# Mutating a minibinder against a DUF2271 protein

A lone tryptophan sits on a strand of this binding site, among loops rich in glycine and serine. The target is a DUF2271 domain-containing protein from Pseudomonadota, and the binder is an 87-residue miniprotein. Every structure and outcome here is computed, and none is measured.

Target: MKLPLTLAGTAALVAVSSGVAYARPVTITAQLADYGGYPAFLAVYIVNKAGAYQETLWVAGQRTSYYRHLRDWYRGAMRSNQPLDGVTGASVGSGNTLRVQANLSDVLINAGYRIQVDSAVEGGPAQPAEVSVPLDSAGAGKPVSGRGIIRRFTVSF

Starting binder: MTELVFKDAAAAAATLDRLLRFGDRRNETYAVRIYVDGDRFTVTLENRSGSVTVFTLPSVADLSPSTRARLRRRDPGIAEQLRALLA

In silico complex, binder last:
Amino acid sequence: MKLPLTLAGTAALVAVSSGVAYARPVTITAQLADYGGYPAFLAVYIVNKAGAYQETLWVAGQRTSYYRHLRDWYRGAMRSNQPLDGVTGASVGSGNTLRVQANLSDVLINAGYRIQVDSAVEGGPAQPAEVSVPLDSAGAGKPVSGRGIIRRFTVSF
Amino acid sequence: MTELVFKDAAAAAATLDRLLRFGDRRNETYAVRIYVDGDRFTVTLENRSGSVTVFTLPSVADLSPSTRARLRRRDPGIAEQLRALLA
């Protein structure tokens, strides 16, 4: 007679982090052109209606000495002193796609804010504000192209 | 969560190898987790700040022996998973 084996399931203690009370998931996709060079650093961030830095969503690139090449982002981030803990990761190779999922407060939607991306290829070009798209319902899911290395950029919600 | 999506298996393997090499740099350390489903696997790299990079490879067979060795050194707990996939 075999005794049943009880698998100790991973009891995920769901530590529900306090989020913004009325937030929605937003997916940001940045597909790079196949430019054939070194990986790109990307800063994905929110600016307000006046173009002023509000918040970093993600920085693709771990070498902080290169952050100054993400010019408009870097100026805003340094001025704000907002920490980057939890929002940095690997740079993005030529032809590959970065997908960022974030929960954003509903008050940012249709309120004049924009998602903006600075790009910088190591040893290559840098484009401040290569992409700047409104955080609005009319544009949700519609792709745009950047002026530099970003072939296709979408914000979906 | 943030994810890298690759144009092909070679791009994924090259990116993984590059990121594993940075694990020897003084100012950066990754904790590596691997999820395996059949002949595919998902790699999660978490640095000291809690930042997470996730990517999925279409096949473990696309990794070079040197890339696999680096992965084992960064996460010794995945050696059995890799052995089972390549058997």

The binder's first strand pairs with the target's through backbone hydrogen bonds to T97, R99 and Q101. Binder T2 and S51 rest on the tryptophan, W58, while the first helix lies against target P39 and A90. Each step is compared with the working design, the best so far.

## F6->T and A11->E

Q: Binder F6, in a loop, packs against target N96, which A11 on the first helix grazes. What do F6->T and A11->E do?

A: They underperform badly in silico, and no reliable complex is predicted. Losing the ring or crowding N96 with a long acid could be responsible. The starting design stays.

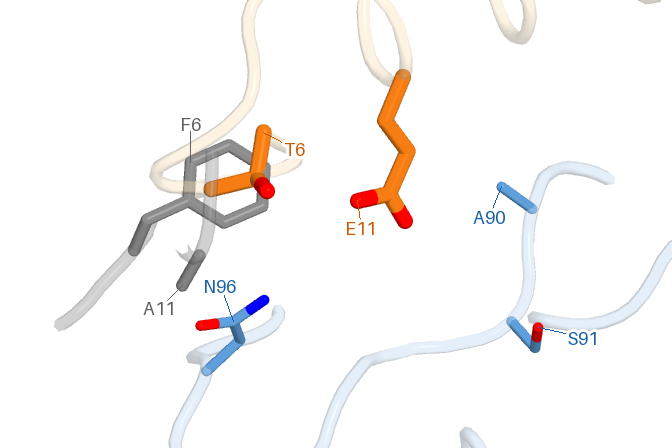
F6->T and A11->E near target A90, S91 and N96, with old side chains gray, new ones orange and target residues blue. Each close-up shows one of several predicted models, with close polar atoms joined by dashes; the discussion ignores those that don't recur across predictions.

## V5->I, F6->H and A11->D

Q: Binder V5 pairs with target T97 through its backbone, while F6 and A11 meet N96. How do V5->I, F6->H and A11->D fare?

A: The trio is computed to be favorable and becomes the working design. I5 adds packing on T97, H6 still rests on N96, and D11 packs against and hydrogen-bonds to N96. Binder K7 loses its salt bridge to target D34 but bonds to the S94 backbone. A short acid plausibly suits the asparagine's amide, though the three mutations share the credit.

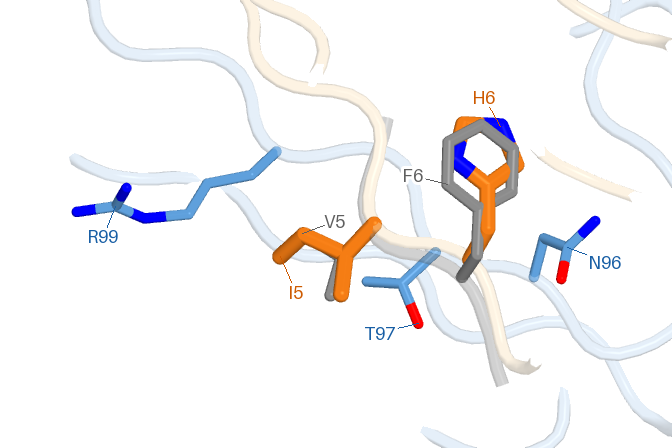
V5->I and F6->H beside target N96, T97 and R99.

## F22->D and G23->L

Q: On the binder's helix, F22 leans on target R63 and G23 brushes Q62. What follows from F22->D and G23->L?

A: This variant underperforms in silico and is dropped. D22 packs on Q62 without forming a salt bridge to R63, L23 hardly reaches Q62, and binder D11 loses N96. The bulky leucine may nudge the helix.

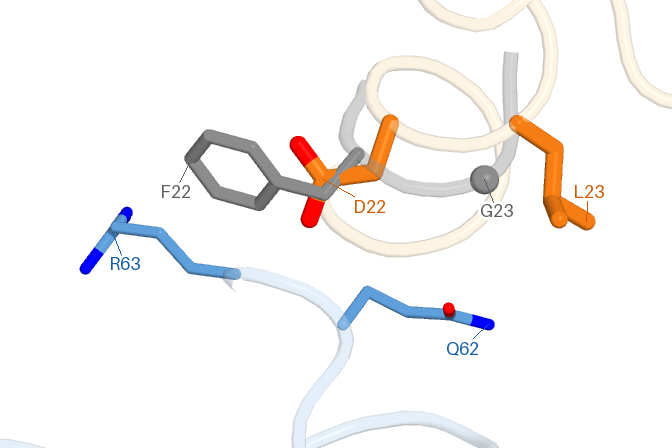
F22->D and G23->L with target Q62 and R63.

## I5->E, H6->F and R25->E

Q: Binder I5 lies on target T97, H6 lies on N96, and R25 has no lasting contact. What about I5->E, H6->F and R25->E?

A: The set is computed to be unfavorable. E5 keeps the backbone pairing and gains a salt bridge to R99, E25 packs on R63, and F6 stays on N96. However, binder D11 lets go of N96, and R18 loses its bond to the target's S91 backbone. Those losses may outweigh the new charge pair.

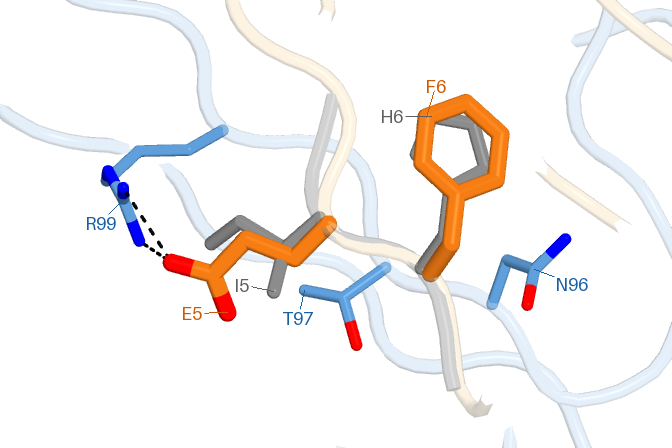
I5->E and H6->F beside target N96, T97 and R99.

## F22->D, T29->D and L45->V

Q: Binder F22 rests on target R63, while T29 and L45 make no steady contact. Where do F22->D, T29->D and L45->V lead?

A: They outperform the working design in silico and replace it. D22 packs on Q62 and now forms a salt bridge with R63, perhaps offsetting binder R21 and R25, which come near that same positive charge. D29 and V45 stay off the target. Since F22->D also appears in a losing variant, its companions evidently matter.

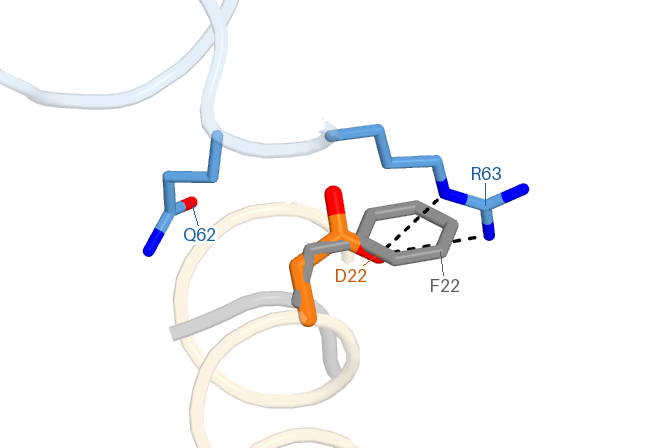
F22->D with target Q62 and R63.

## M1->Q, H6->F and D22->G

Q: Binder M1 pairs with target Q101, H6 touches N96, and D22 engages Q62 and R63. What comes of M1->Q, H6->F and D22->G?

A: The result is computed to be strongly unfavorable. Q1 retains the backbone bond and F6 the packing, but G22 has no side chain to offer R63, and binder D11 loses its hydrogen bond to N96. Glycine may also loosen the helix.

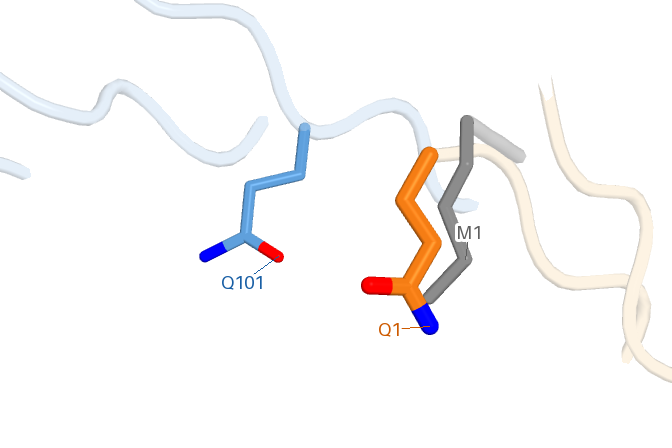
M1->Q opposite target Q101.

## F41->L and F55->I

Q: Binder F41 and F55, on the third and fourth strands, have no steady contact with the target. Do F41->L and F55->I matter?

A: The pair outperforms in silico and is carried forward. Neither new residue engages the target, yet binder I5 gains packing on R99, and L19 a backbone hydrogen bond to Q62. Smaller hydrophobic side chains may let the fold settle differently, but direct contacts cannot explain the gain.

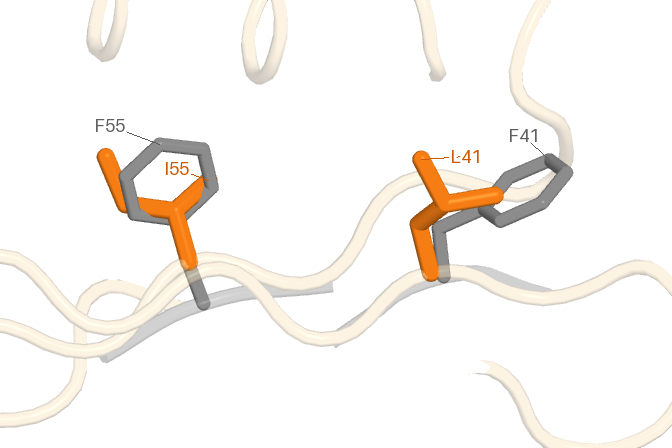
F41->L and F55->I, with no target residue near enough to draw.

## L4->F and R18->E

Q: Binder L4 packs on target L98, while R18 rests on P39 and hydrogen-bonds to S91. How do L4->F and R18->E compare?

A: The computed outcome is about level, so the working design stands. F4 reaches A90 and V92 as well as L98. E18 keeps the S91 bonds and trades P39 for packing on A90 and S91. The I5–R99 and L19–Q62 contacts disappear, possibly cancelling any benefit.

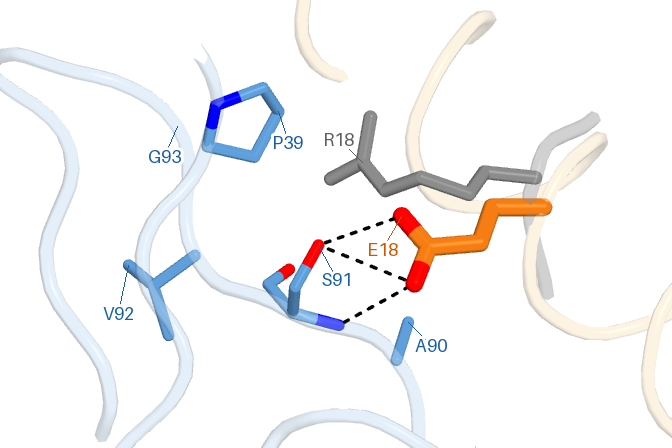
R18->E among target P39, A90, S91, V92 and G93.

## L4->F, L19->I and R21->I

Q: Binder L4 touches target L98, L19 covers G89 and A90 and bonds to Q62, and R21 sits near R63. What happens with L4->F, L19->I and R21->I?

A: In silico, they underperform by a wide margin. F4 again spreads onto A90 and V92, but I19 keeps only A90, I21 leaves the interface, and binder R26 loses its bond to the Q62 backbone. Isoleucine, branching close to the backbone, may fit this loop less well than leucine.

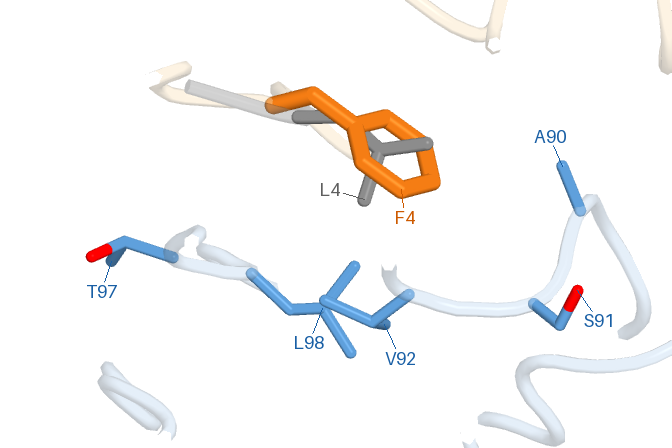
L4->F among target A90, S91, V92, T97 and L98.

## H6->F, E28->T and Y30->F

Q: Binder H6 lies against target N96, E28 skims Q62, and Y30 no longer holds its starting hydrogen bond to Q62. What of H6->F, E28->T and Y30->F?

A: This combination is computed to be highly unfavorable. F6 still meets N96, T28 loses touch, and F30 merely brushes Q62. Elsewhere, the T2–L98, I5–R99 and L19–Q62 contacts go. Such scattered losses suggest a subtly altered fit, with no single culprit.

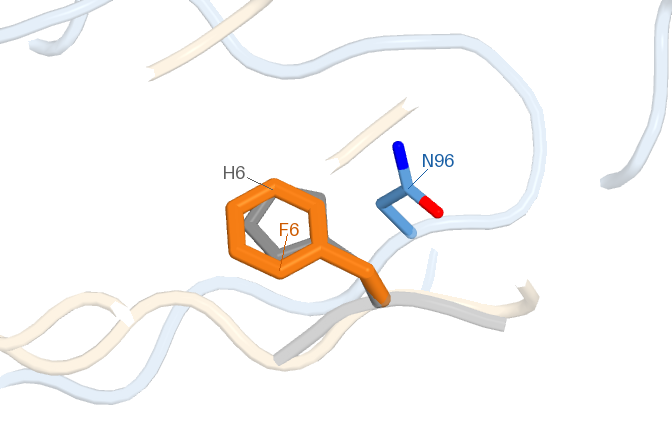
H6->F next to target N96.

## T2->E, H6->F and T53->D

Q: Binder T2 packs on target W58 and L98, H6 packs on N96, and T53 grazes W58 and G89. What do T2->E, H6->F and T53->D bring?

A: They underperform severely in silico, leaving no trustworthy pose. Two acids beside a largely nonpolar patch would probably be costly to bury, though H6->F may contribute too.

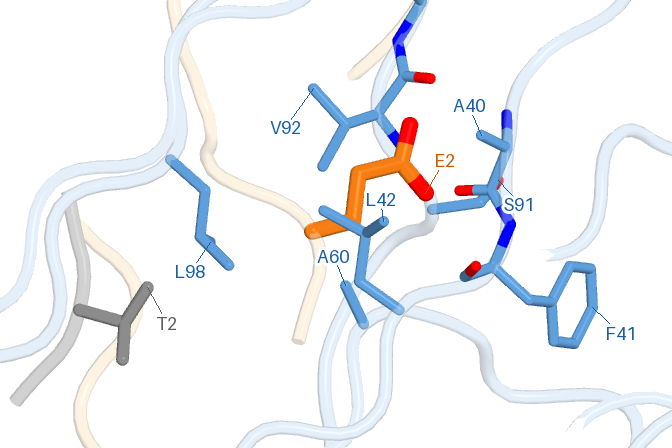
T2->E overlaid on the working design's pose, with target A40, F41, L42, A60, S91, V92, G93 and L98.

## L4->F and E28->T

Q: Binder L4 rests on target L98, and E28 just reaches Q62. How does L4->F do alongside E28->T?

A: The two are computed to be unfavorable. F4 makes its broader contact with A90, V92 and L98, while T28 has no steady partner. The I5–R99 and L19–Q62 contacts vanish again, so the ring may win its packing at their expense.

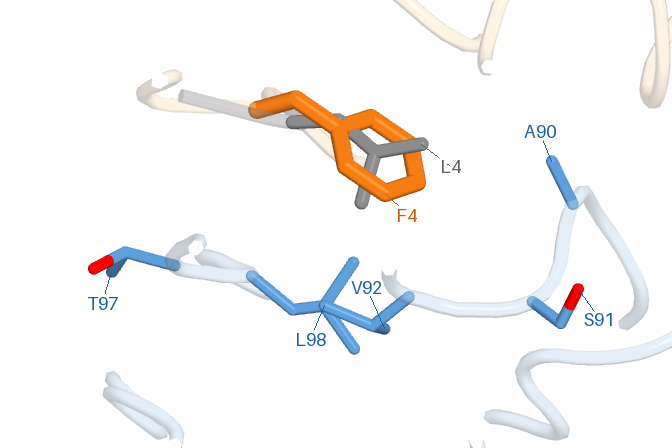
L4->F with target A90, S91, V92, T97 and L98.

## L4->F, D22->R and V52->S

Q: Binder L4 meets target L98, D22 packs on Q62, and V52 lightly touches W58. What results from L4->F, D22->R and V52->S?

A: The variant underperforms heavily in silico. The pose shifts, and although F4 covers A90, V92 and L98, neither R22 nor S52 holds the target. The D11–N96 and L19–Q62 hydrogen bonds break. Another arginine near binder R21 and R25 plausibly repels target R63.

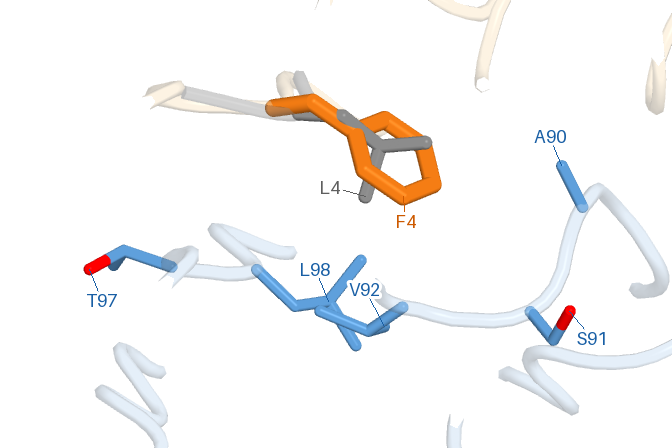
L4->F near target A90, S91, V92, T97 and L98.

## R18->E and I34->L

Q: Binder R18 spans target P39 and S91, while I34, on the second strand, has no lasting contact. How do R18->E and I34->L turn out?

A: Together they are computed to be unfavorable. E18 keeps only a hydrogen bond to the S91 side chain, L34 stays off the target, and binder L19 loses Q62 and G89. Glutamate appears in a level result earlier, so its fit may depend on the accompanying mutation.

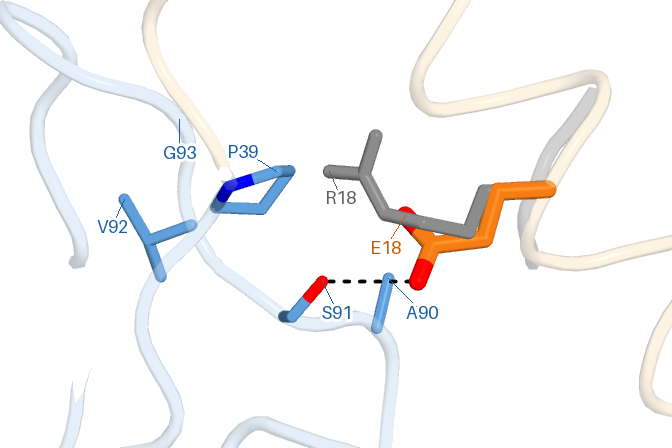
R18->E facing target P39, A90, S91, V92 and G93.

## E3->L, D11->E and E28->K

Q: Binder E3 has backbone pairing and a salt bridge with target R99, D11 bonds to N96, and E28 brushes Q62. What is the effect of E3->L, D11->E and E28->K?

A: They are computed to be deeply unfavorable, and no dependable complex emerges. Leucine cannot form the salt bridge, and glutamate may be too long for N96. Both variants carrying E11 lack a reliable pose, though neither tests it alone.

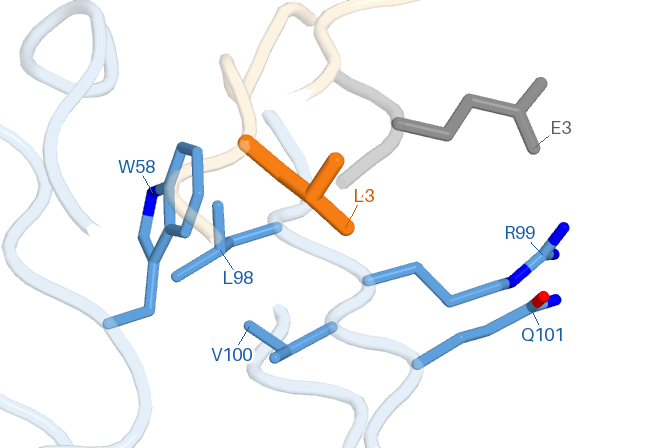
E3->L overlaid on the working design's pose, with target W58, L98, R99, V100 and Q101.

## What this target wants

The best design comes from the seventh step and carries V5->I, F6->H, A11->D, F22->D, T29->D, F41->L, L45->V and F55->I. It far outperforms the start in silico, with a confidently predicted interface.

Final binder: MTELIHKDAADAAATLDRLLRDGDRRNEDYAVRIYVDGDRLTVTVENRSGSVTVITLPSVADLSPSTRARLRRRDPGIAEQLRALLA

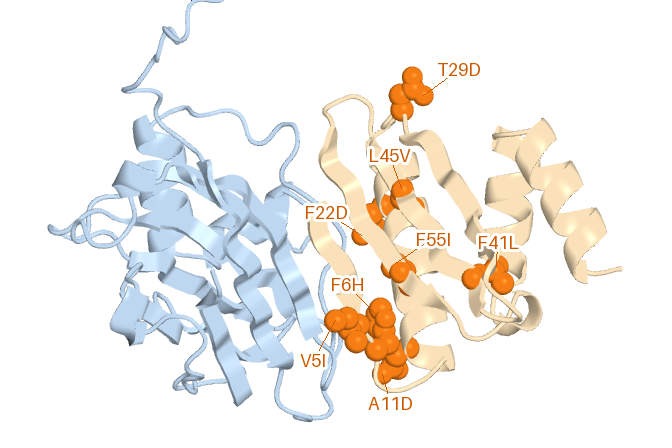
The final complex, with the target pale blue, the binder pale orange and the mutated side chains as orange spheres.

The predictions favor a binder strand paired with target T97, R99 and Q101, with uncharged T2 against W58, an acid at position 3 for R99, and aliphatic L4 and I5. Target N96 appears best served by binder H6 and the short acid D11. Small, polar S49 and S51 hydrogen-bond to the backbone of the target's G86–T88 stretch.

Along the binder's helix, the predictions favor R18 on P39 and S91, L19 on G89 and A90, and R26 bonding to Q62. Aspartate is preferred at position 22, although in the final model it packs on Q62 without the R63 salt bridge. Away from the interface, the smaller L41 and I55 are favored as a pair.

The predictions lean against glutamate at binder position 11, acids near target W58, glycine or arginine at position 22, and a return to F6, all seen only in combination with other mutations. Phenylalanine at position 4 adds contacts every time, yet no variant carrying it is computed to be an improvement.